# Reading a minibinder interface, one variant at a time

The starting design was a helical minibinder of 94 residues, set against a DUF3471 domain-containing protein from Cytophagales.

Target sequence: MKSLLTLLLAGSLFMMATGAKAQTASADSVKAYTGSYTFASGSPIQKYVITTEKGDLFGEADSYGKNKLVKQAKADTYQSTSSYGSIITFVRDAATKAVTSLTMAIQGTELTAKKDNP

Starting binder: SSPLIFELLRLLFEALMAGMADKESEEFRRAVRKTREYAAKYRDELVRDFKEAGIKHLDELIALLEKFIGMDDGSDPDEVFEVMRKMFAIIFFN

A model of the two together, with the target as the first chain:
């Protein structure tokens, strides 16, 4: 029982770690998101900073630490791994495709942050 | 998952949204008072639950909670708002 379960988990991990394809897609799609985003004055957070490391995205609300962002099926959409989570959706200019803002779902409300120095 | 922390987040967010609209409003003052009364009532249990939840900025959060409980209707609305905003962010984005 344990041996079969261990083999299946190891096999699954190996298949998920065939990362050349995932890294290429992640690196290409995630670089556009990086930067600092500023919420409207008086928002529950003031700034959200998006960084990347090896194709993974991270978000940091103010100076309270980075949390990994997990890609969702919907385009440009991520789930934060922070304790209460949030859905982050990046918004692109229709003409240039450049990321210009993000929306964040907090307690059933959607807040918007504009990308700094686009 | 602490129901006391969850309720604190809900009350903080409601107050912050009212203050985002108008920090000088009666709606903001009422939401702040409601939140403060809750925080004061459950202070010890909230601190216990913050510790159990592994809050990364625990010392700052406790200091903010104590400061908030000690405020009143005469406190500077910008300062009240900022204290609540920090508490919310520390907990929610932990």
């Amino acid at each position: 029982m344990k041996s079969l379960l261990t083999l299946l988990l190891a096999g699954s991990l190996f298949m998920m770690a065939t990362g050349a394809k995932a890294q290429t897609a992640s690196a290409d799609s995630v670089k556009a998101y990086t930067g600092s985003y500023t919420f409207a004055s008086g928002s529950p957070i003031q700034k959200y900073v998006i960084t990347t490391e090896k194709g993974d995205l991270f978000g940091e609300a103010d100076s309270y630490g980075k949390n990994k962002l997990v890609k969702q099926a919907k385009a440009d959409t991520y789930q934060s791994t922070s304790s209460y989570g949030s859905i982050i959706t990046f918004v692109r200019d229709a003409a240039t495709k450049a990321v210009t803002s993000l929306t964040m779902a907090i307690q059933g409300t959607e807040l918007t942050a504009k990308k700094d120095n686009p | 998952s602490s129901p006391l922390i969850f309720e604190l987040l809900r009350l903080l967010f409601e107050a912050l949204m009212a203050g985002m609209a108008d920090k000088e409003s009666e709606e903001f003052r009422r939401a702040v008072r409601k939140t403060r009364e809750y925080a004061a009532k459950y202070r010890d249990e909230l601190v216990r639950d913050f510790k159990e939840a592994g809050i990364k900025h625990l010392d700052e959060l406790i200091a903010l909670l104590e400061k908030f409980i000690g405020m009143d209707d005469g406190s500077d609305p910008d300062e009240v708002f900022e204290v609540m905003r920090k508490m919310f962010a520390i907990i929610f984005f932990n």

The binder rested mainly on target loops, using helices 1 and 4. Its F13, L16, M17 and F88 gathered around target P44, while F93 reached target I45, A61 and M104. Binder R85 formed a salt bridge with target D62, and the terminal N94 hydrogen-bonded to target S83.

All structures and outcomes here are computed predictions, untested in the lab. Mutations always refer to the binder.

## 1. R85H

R85H ranked far lower than the start. Histidine, on helix 4, hydrogen-bonded to the backbone of target P44 but gave up arginine's contact with target Q46 and its salt bridge to D62. Binder L16 and M17 also lost target P44. A shorter, mostly neutral side chain probably serves the acidic partner poorly.

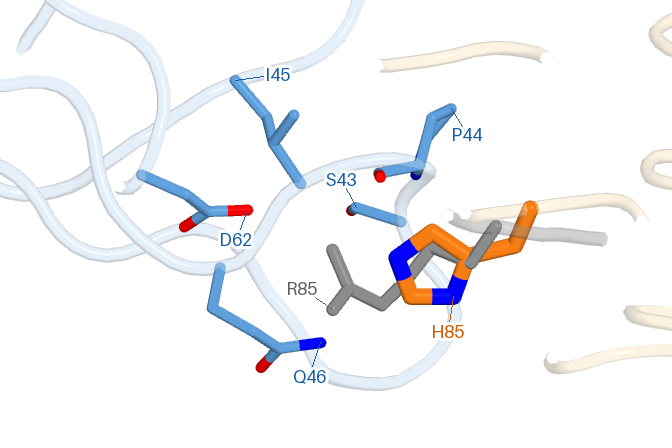
R85H beside target P44, Q46 and D62, with the old side chain gray, the new one orange and target residues blue. The close-ups each come from a single predicted structure, whose polar contacts are dashed; a bond that most other predictions lack is treated as absent in the text.

## 2. M20Y and I91F

Pairing M20Y with I91F also ranked far lower. On helix 1, methionine had covered target G42 and S43, whereas tyrosine kept only G42. Position 91 merely grazed the target either way. These small contact changes do not explain so large a drop.

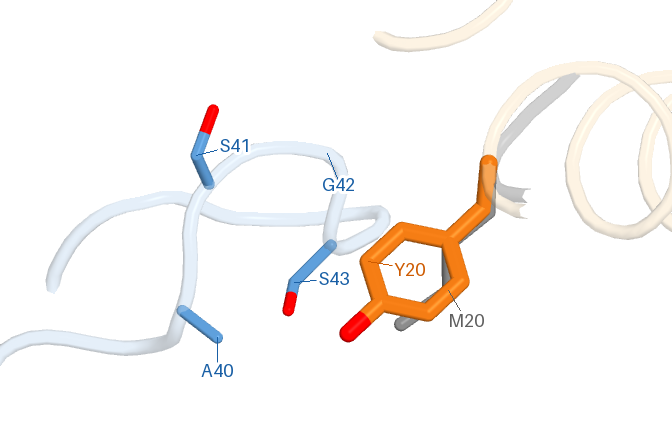
M20Y near target G42 and S43, with the old binder laid onto the new pose.

## 3. K86Y and I91W

With K86Y and I91W, the design ranked far lower. Both helix 4 positions had been peripheral, K86 near target Y64 and I91 near target S83 and Y84. The variant could not be placed reliably on the target, so its contacts offer no explanation.

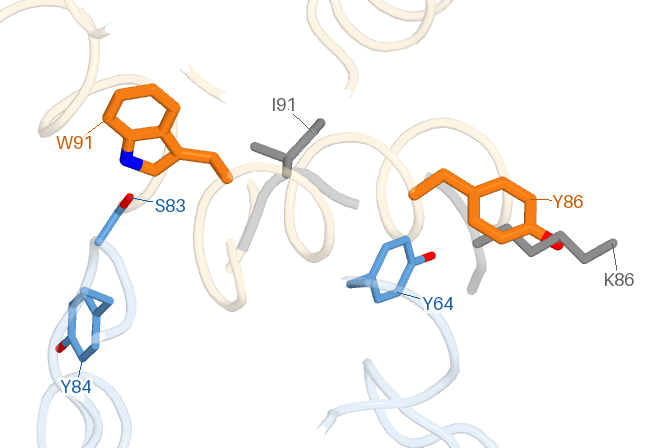
I91W and K86Y with target Y64, S83 and Y84.

## 4. K56R and F92M

K56R with F92M ranked higher and became the working design. In a binder loop, lysine had only brushed the target. Arginine lay against target G65 and hydrogen-bonded to N67 and the K66 backbone. Methionine kept phenylalanine's contacts with target Y84 and I106 but lost G85. The new hydrogen bonds may have helped, though neither mutation was tested alone.

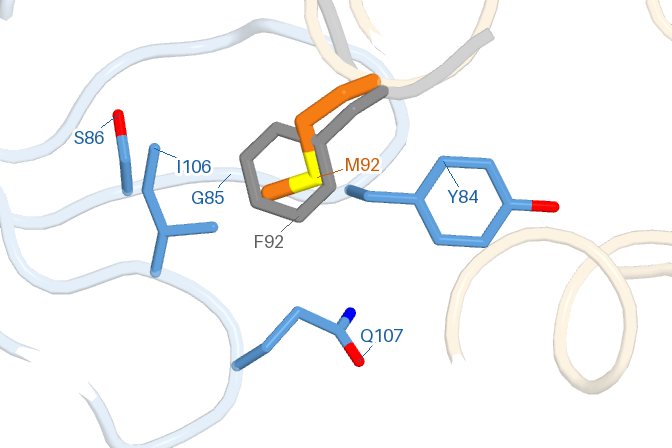
F92M beside target Y84, G85 and I106.

## 5. H57V

H57V ranked lower than the new working design. The loop histidine had leaned on target Y64 and hydrogen-bonded to its backbone. Valine, whose side chain cannot form that bond, scarcely reached it. Binder E60 also lost its hydrogen bond to the same tyrosine, suggesting that histidine helps organize this edge.

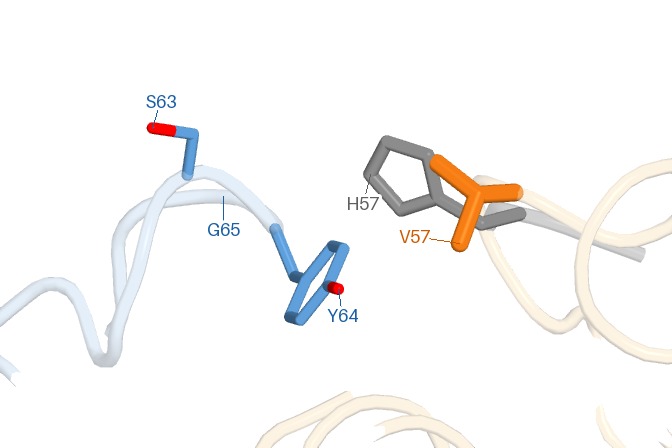
H57V next to target S63, Y64 and G65.

## 6. L9Y and A89W

The combination of L9Y and A89W ranked far lower. Tyrosine kept leucine's contact with target Y84 and added Q107. Alanine had met only target Y64, while tryptophan also reached P44, I45 and A61. However, binder F81 lost target G42, and F88 lost target P44 and I106. The added bulk may have displaced its neighbors.

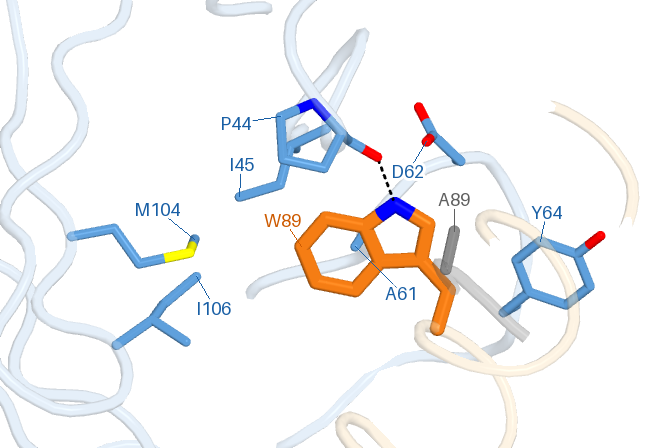
A89W among target P44, I45, A61 and Y64.

## 7. A89F and N94Q

A89F plus N94Q likewise ranked far lower. Phenylalanine spread across target P44, I45, D62 and Y64, while the longer glutamine lost asparagine's hydrogen bonds to target S83. Binder H57 also came away from target Y64. Crowding at 89, a loosened terminus or both could be responsible.

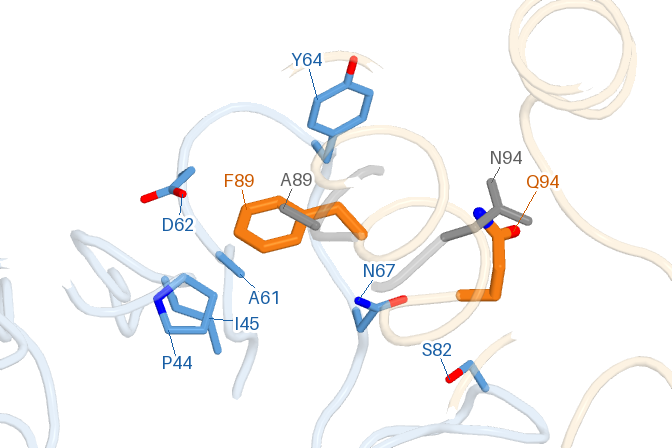
A89F and N94Q with target P44, I45, D62, Y64, N67 and S82.

## 8. L9R and F13Y

L9R and F13Y together left the ranking about the same. Both helix 1 positions kept their earlier partners, with arginine adding a hydrogen bond to target Q107 and tyrosine one to target T109. Polar groups must shed water to form such bonds, which may have offset any benefit.

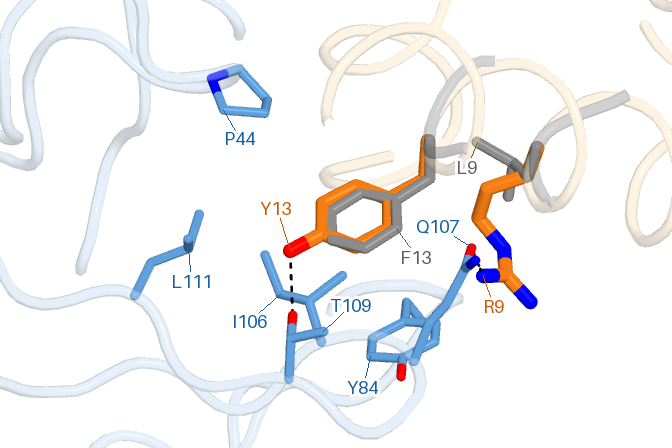
F13Y and L9R facing target P44, Y84, Q107 and T109.

## 9. A89V

On its own, A89V ranked higher and joined K56R and F92M in the working design. Valine retained alanine's contact with target Y64 and reached A61 on a target strand. Binder E60 also settled against target Y64, and R85 gained a hydrogen bond to the target P44 backbone. A small branched side chain seems to fill this space without the crowding suspected of aromatic rings.

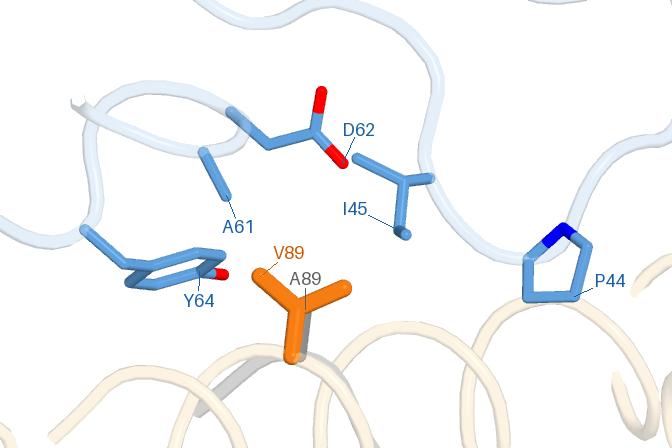
A89V beside target A61 and Y64.

## 10. M92Y and N94P

Against that working design, M92Y with N94P ranked lower. Tyrosine added contact with target Q107 and a hydrogen bond to the G85 backbone. Proline met target Y64, but the terminal bonds to S83 vanished. Proline lacks both a backbone NH and a polar side chain, which plausibly mattered, although binder F13 and F88 also lost target P44.

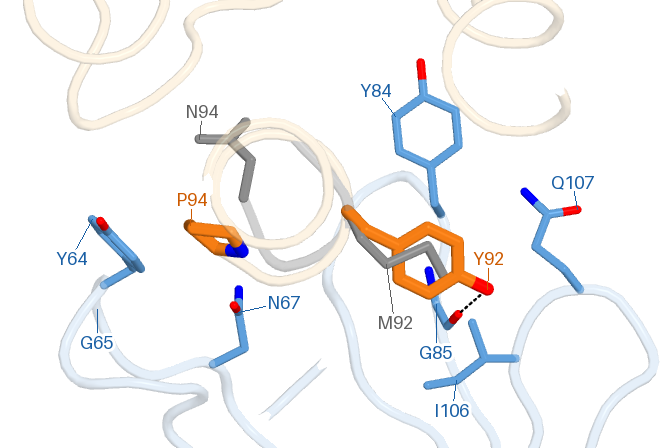
M92Y and N94P with target Y64, Y84, G85 and Q107.

## 11. L9V and M92F

The variant carrying L9V and M92F ranked about level with the working design. The smaller valine still reached target Y84. Phenylalanine kept methionine's partners, adding target Q107 and a backbone hydrogen bond with Y84. Binder I5 and I91 lost that tyrosine, so gains and losses may have balanced.

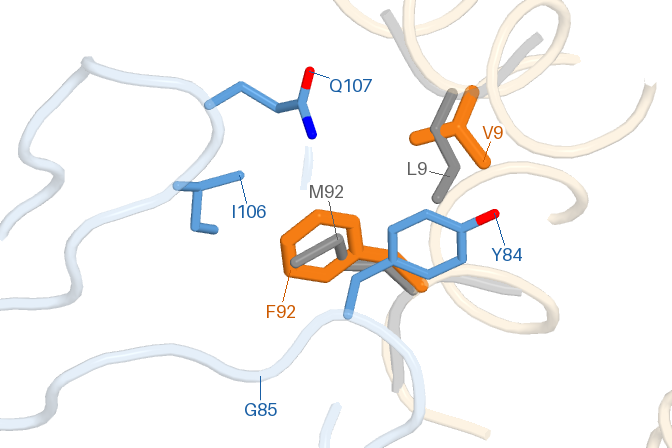
M92F and L9V near target Y84, I106 and Q107.

## 12. F13G

F13G ranked lower. Phenylalanine had spanned target P44, I106, Q107 and T109, whereas glycine made only faint contact with Q107. Binder M17 and M20 shifted partners, apparently without replacing the ring's broad nonpolar surface. Glycine may also have made helix 1 less stable.

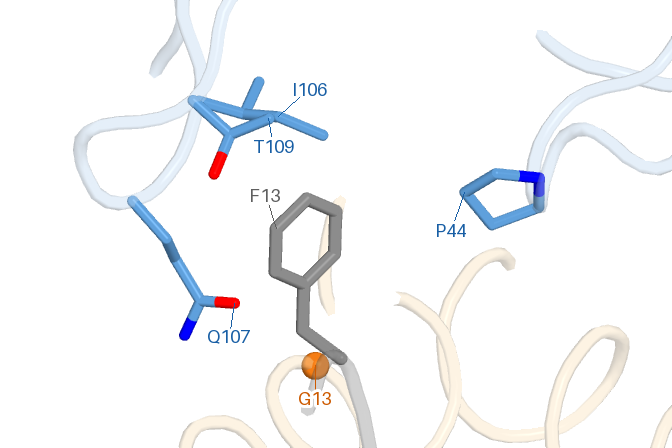
F13G opposite target P44, I106, Q107 and T109.

## 13. L16P

Introducing L16P gave a lower ranking. Leucine had rested on target P44, which the new proline only skimmed. Proline also interrupts helical hydrogen bonding, so the cost may reflect a strained helix 1 as well as lost packing.

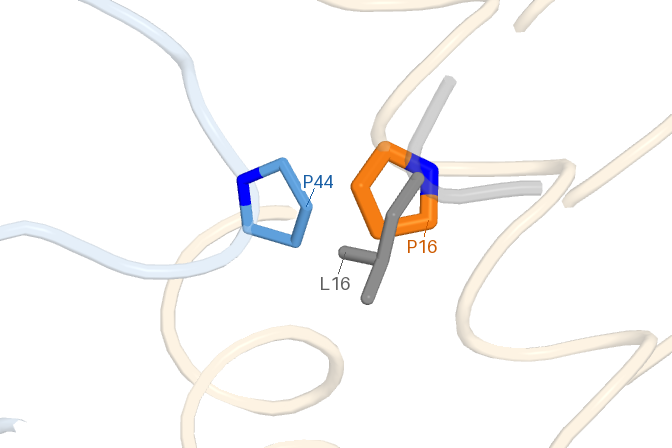
L16P beside target P44.

## 14. R85Y

R85Y ranked far lower. Tyrosine still touched target P44 and hydrogen-bonded to D62, but the salt bridge, the Q46 contact and the bond to the P44 backbone were gone. Together with R85H, this suggests that a neutral hydrogen bond cannot replace arginine's charge and reach.

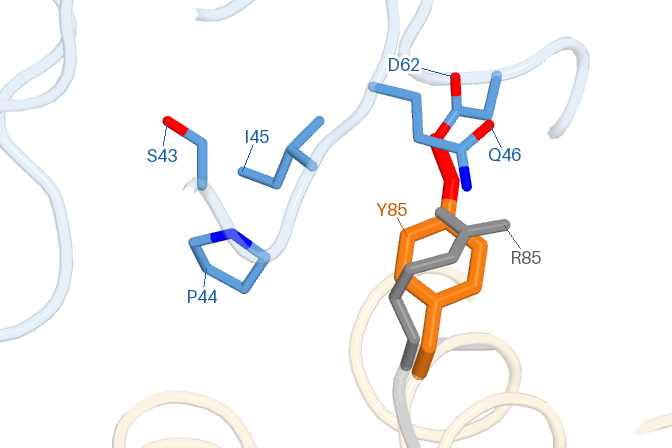
R85Y with target P44, Q46 and D62.

## 15. R56K and M92E

R56K combined with M92E ranked about the same. Lysine gave up arginine's hold on target G65 and the K66 backbone. Glutamate stayed against target Y84 and I106 and hydrogen-bonded to Q107. Either the effects canceled or both positions are fairly tolerant.

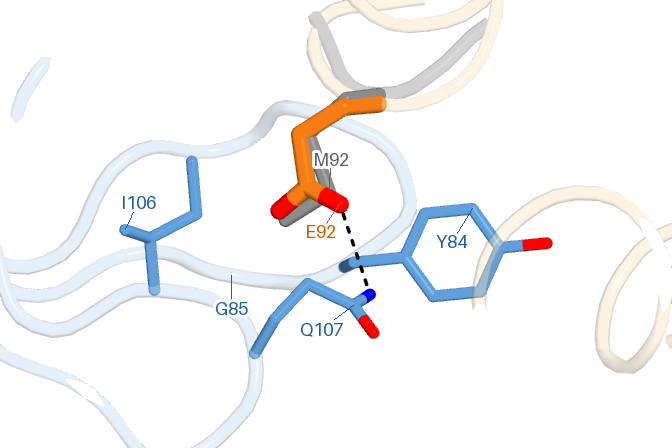
M92E near target Y84, I106 and Q107.

## 16. L9V and L16R

Together, L9V and L16R ranked far lower. Position 9 lost steady contact with the target. Arginine stayed on target P44 and hydrogen-bonded to the G42 and S43 backbones, but binder F13 and M17 lost that proline. Since L9V was tolerated alongside M92F, a charge in this nonpolar cluster is the likelier cause, though it was not isolated.

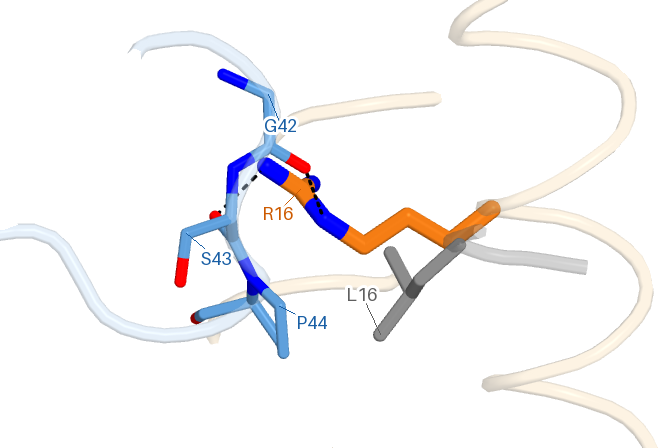
L16R beside target G42, S43 and P44.

## 17. F81R and M92V

The ranking was essentially unchanged by F81R with M92V. Arginine only grazed target G42, where phenylalanine had rested. Valine kept methionine's contacts with target Y84 and I106, and backbone hydrogen bonds formed with target S82 and Y84. These perhaps compensated for binder R85 losing its bond to the target P44 backbone.

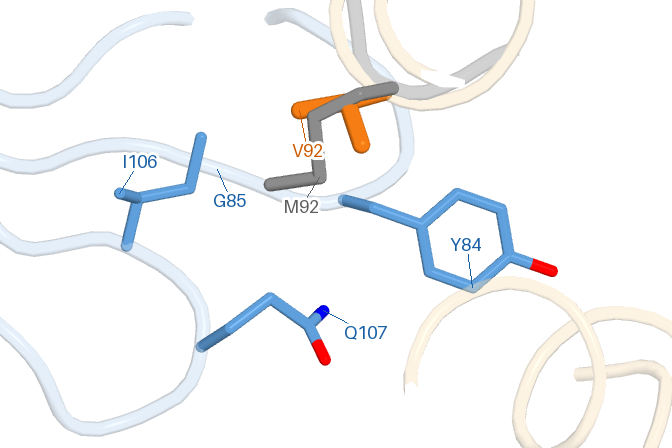
M92V next to target Y84, G85 and I106.

## The best design and what this target wants

The best design carried K56R, A89V and F92M. It ranked far higher than the start, and its interface was predicted with confidence.

Final binder: SSPLIFELLRLLFEALMAGMADKESEEFRRAVRKTREYAAKYRDELVRDFKEAGIRHLDELIALLEKFIGMDDGSDPDEVFEVMRKMFVIIMFN

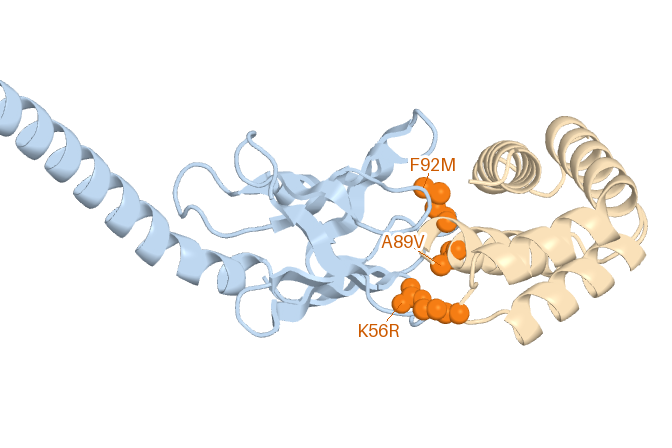
The final complex, with the target pale blue, the binder pale orange and side chains that differ from the start as orange spheres.

The predictions favor a nonpolar cluster around target P44, with an aromatic ring at binder position 13 and leucine at 16. They strongly favor arginine at 85, paired with target D62, over histidine or tyrosine. At 89 they prefer valine, a modest hydrophobic group against target A61 and Y64. Binder F88 and F93 also make broad contacts, but were never varied.

At the edges, the predictions favor histidine at 57 against target Y64 and probably asparagine at 94 against target S83, although 94 changed only in paired mutations. Binder positions 9 and 92 appear more permissive, and the separate value of R56 remains uncertain.

The modeled results argue against glycine at 13 and proline at 16 and, less directly, against a charge at 16 or large aromatics at 89 and 91. New contacts tended not to pay when established ones were lost around target P44 or D62.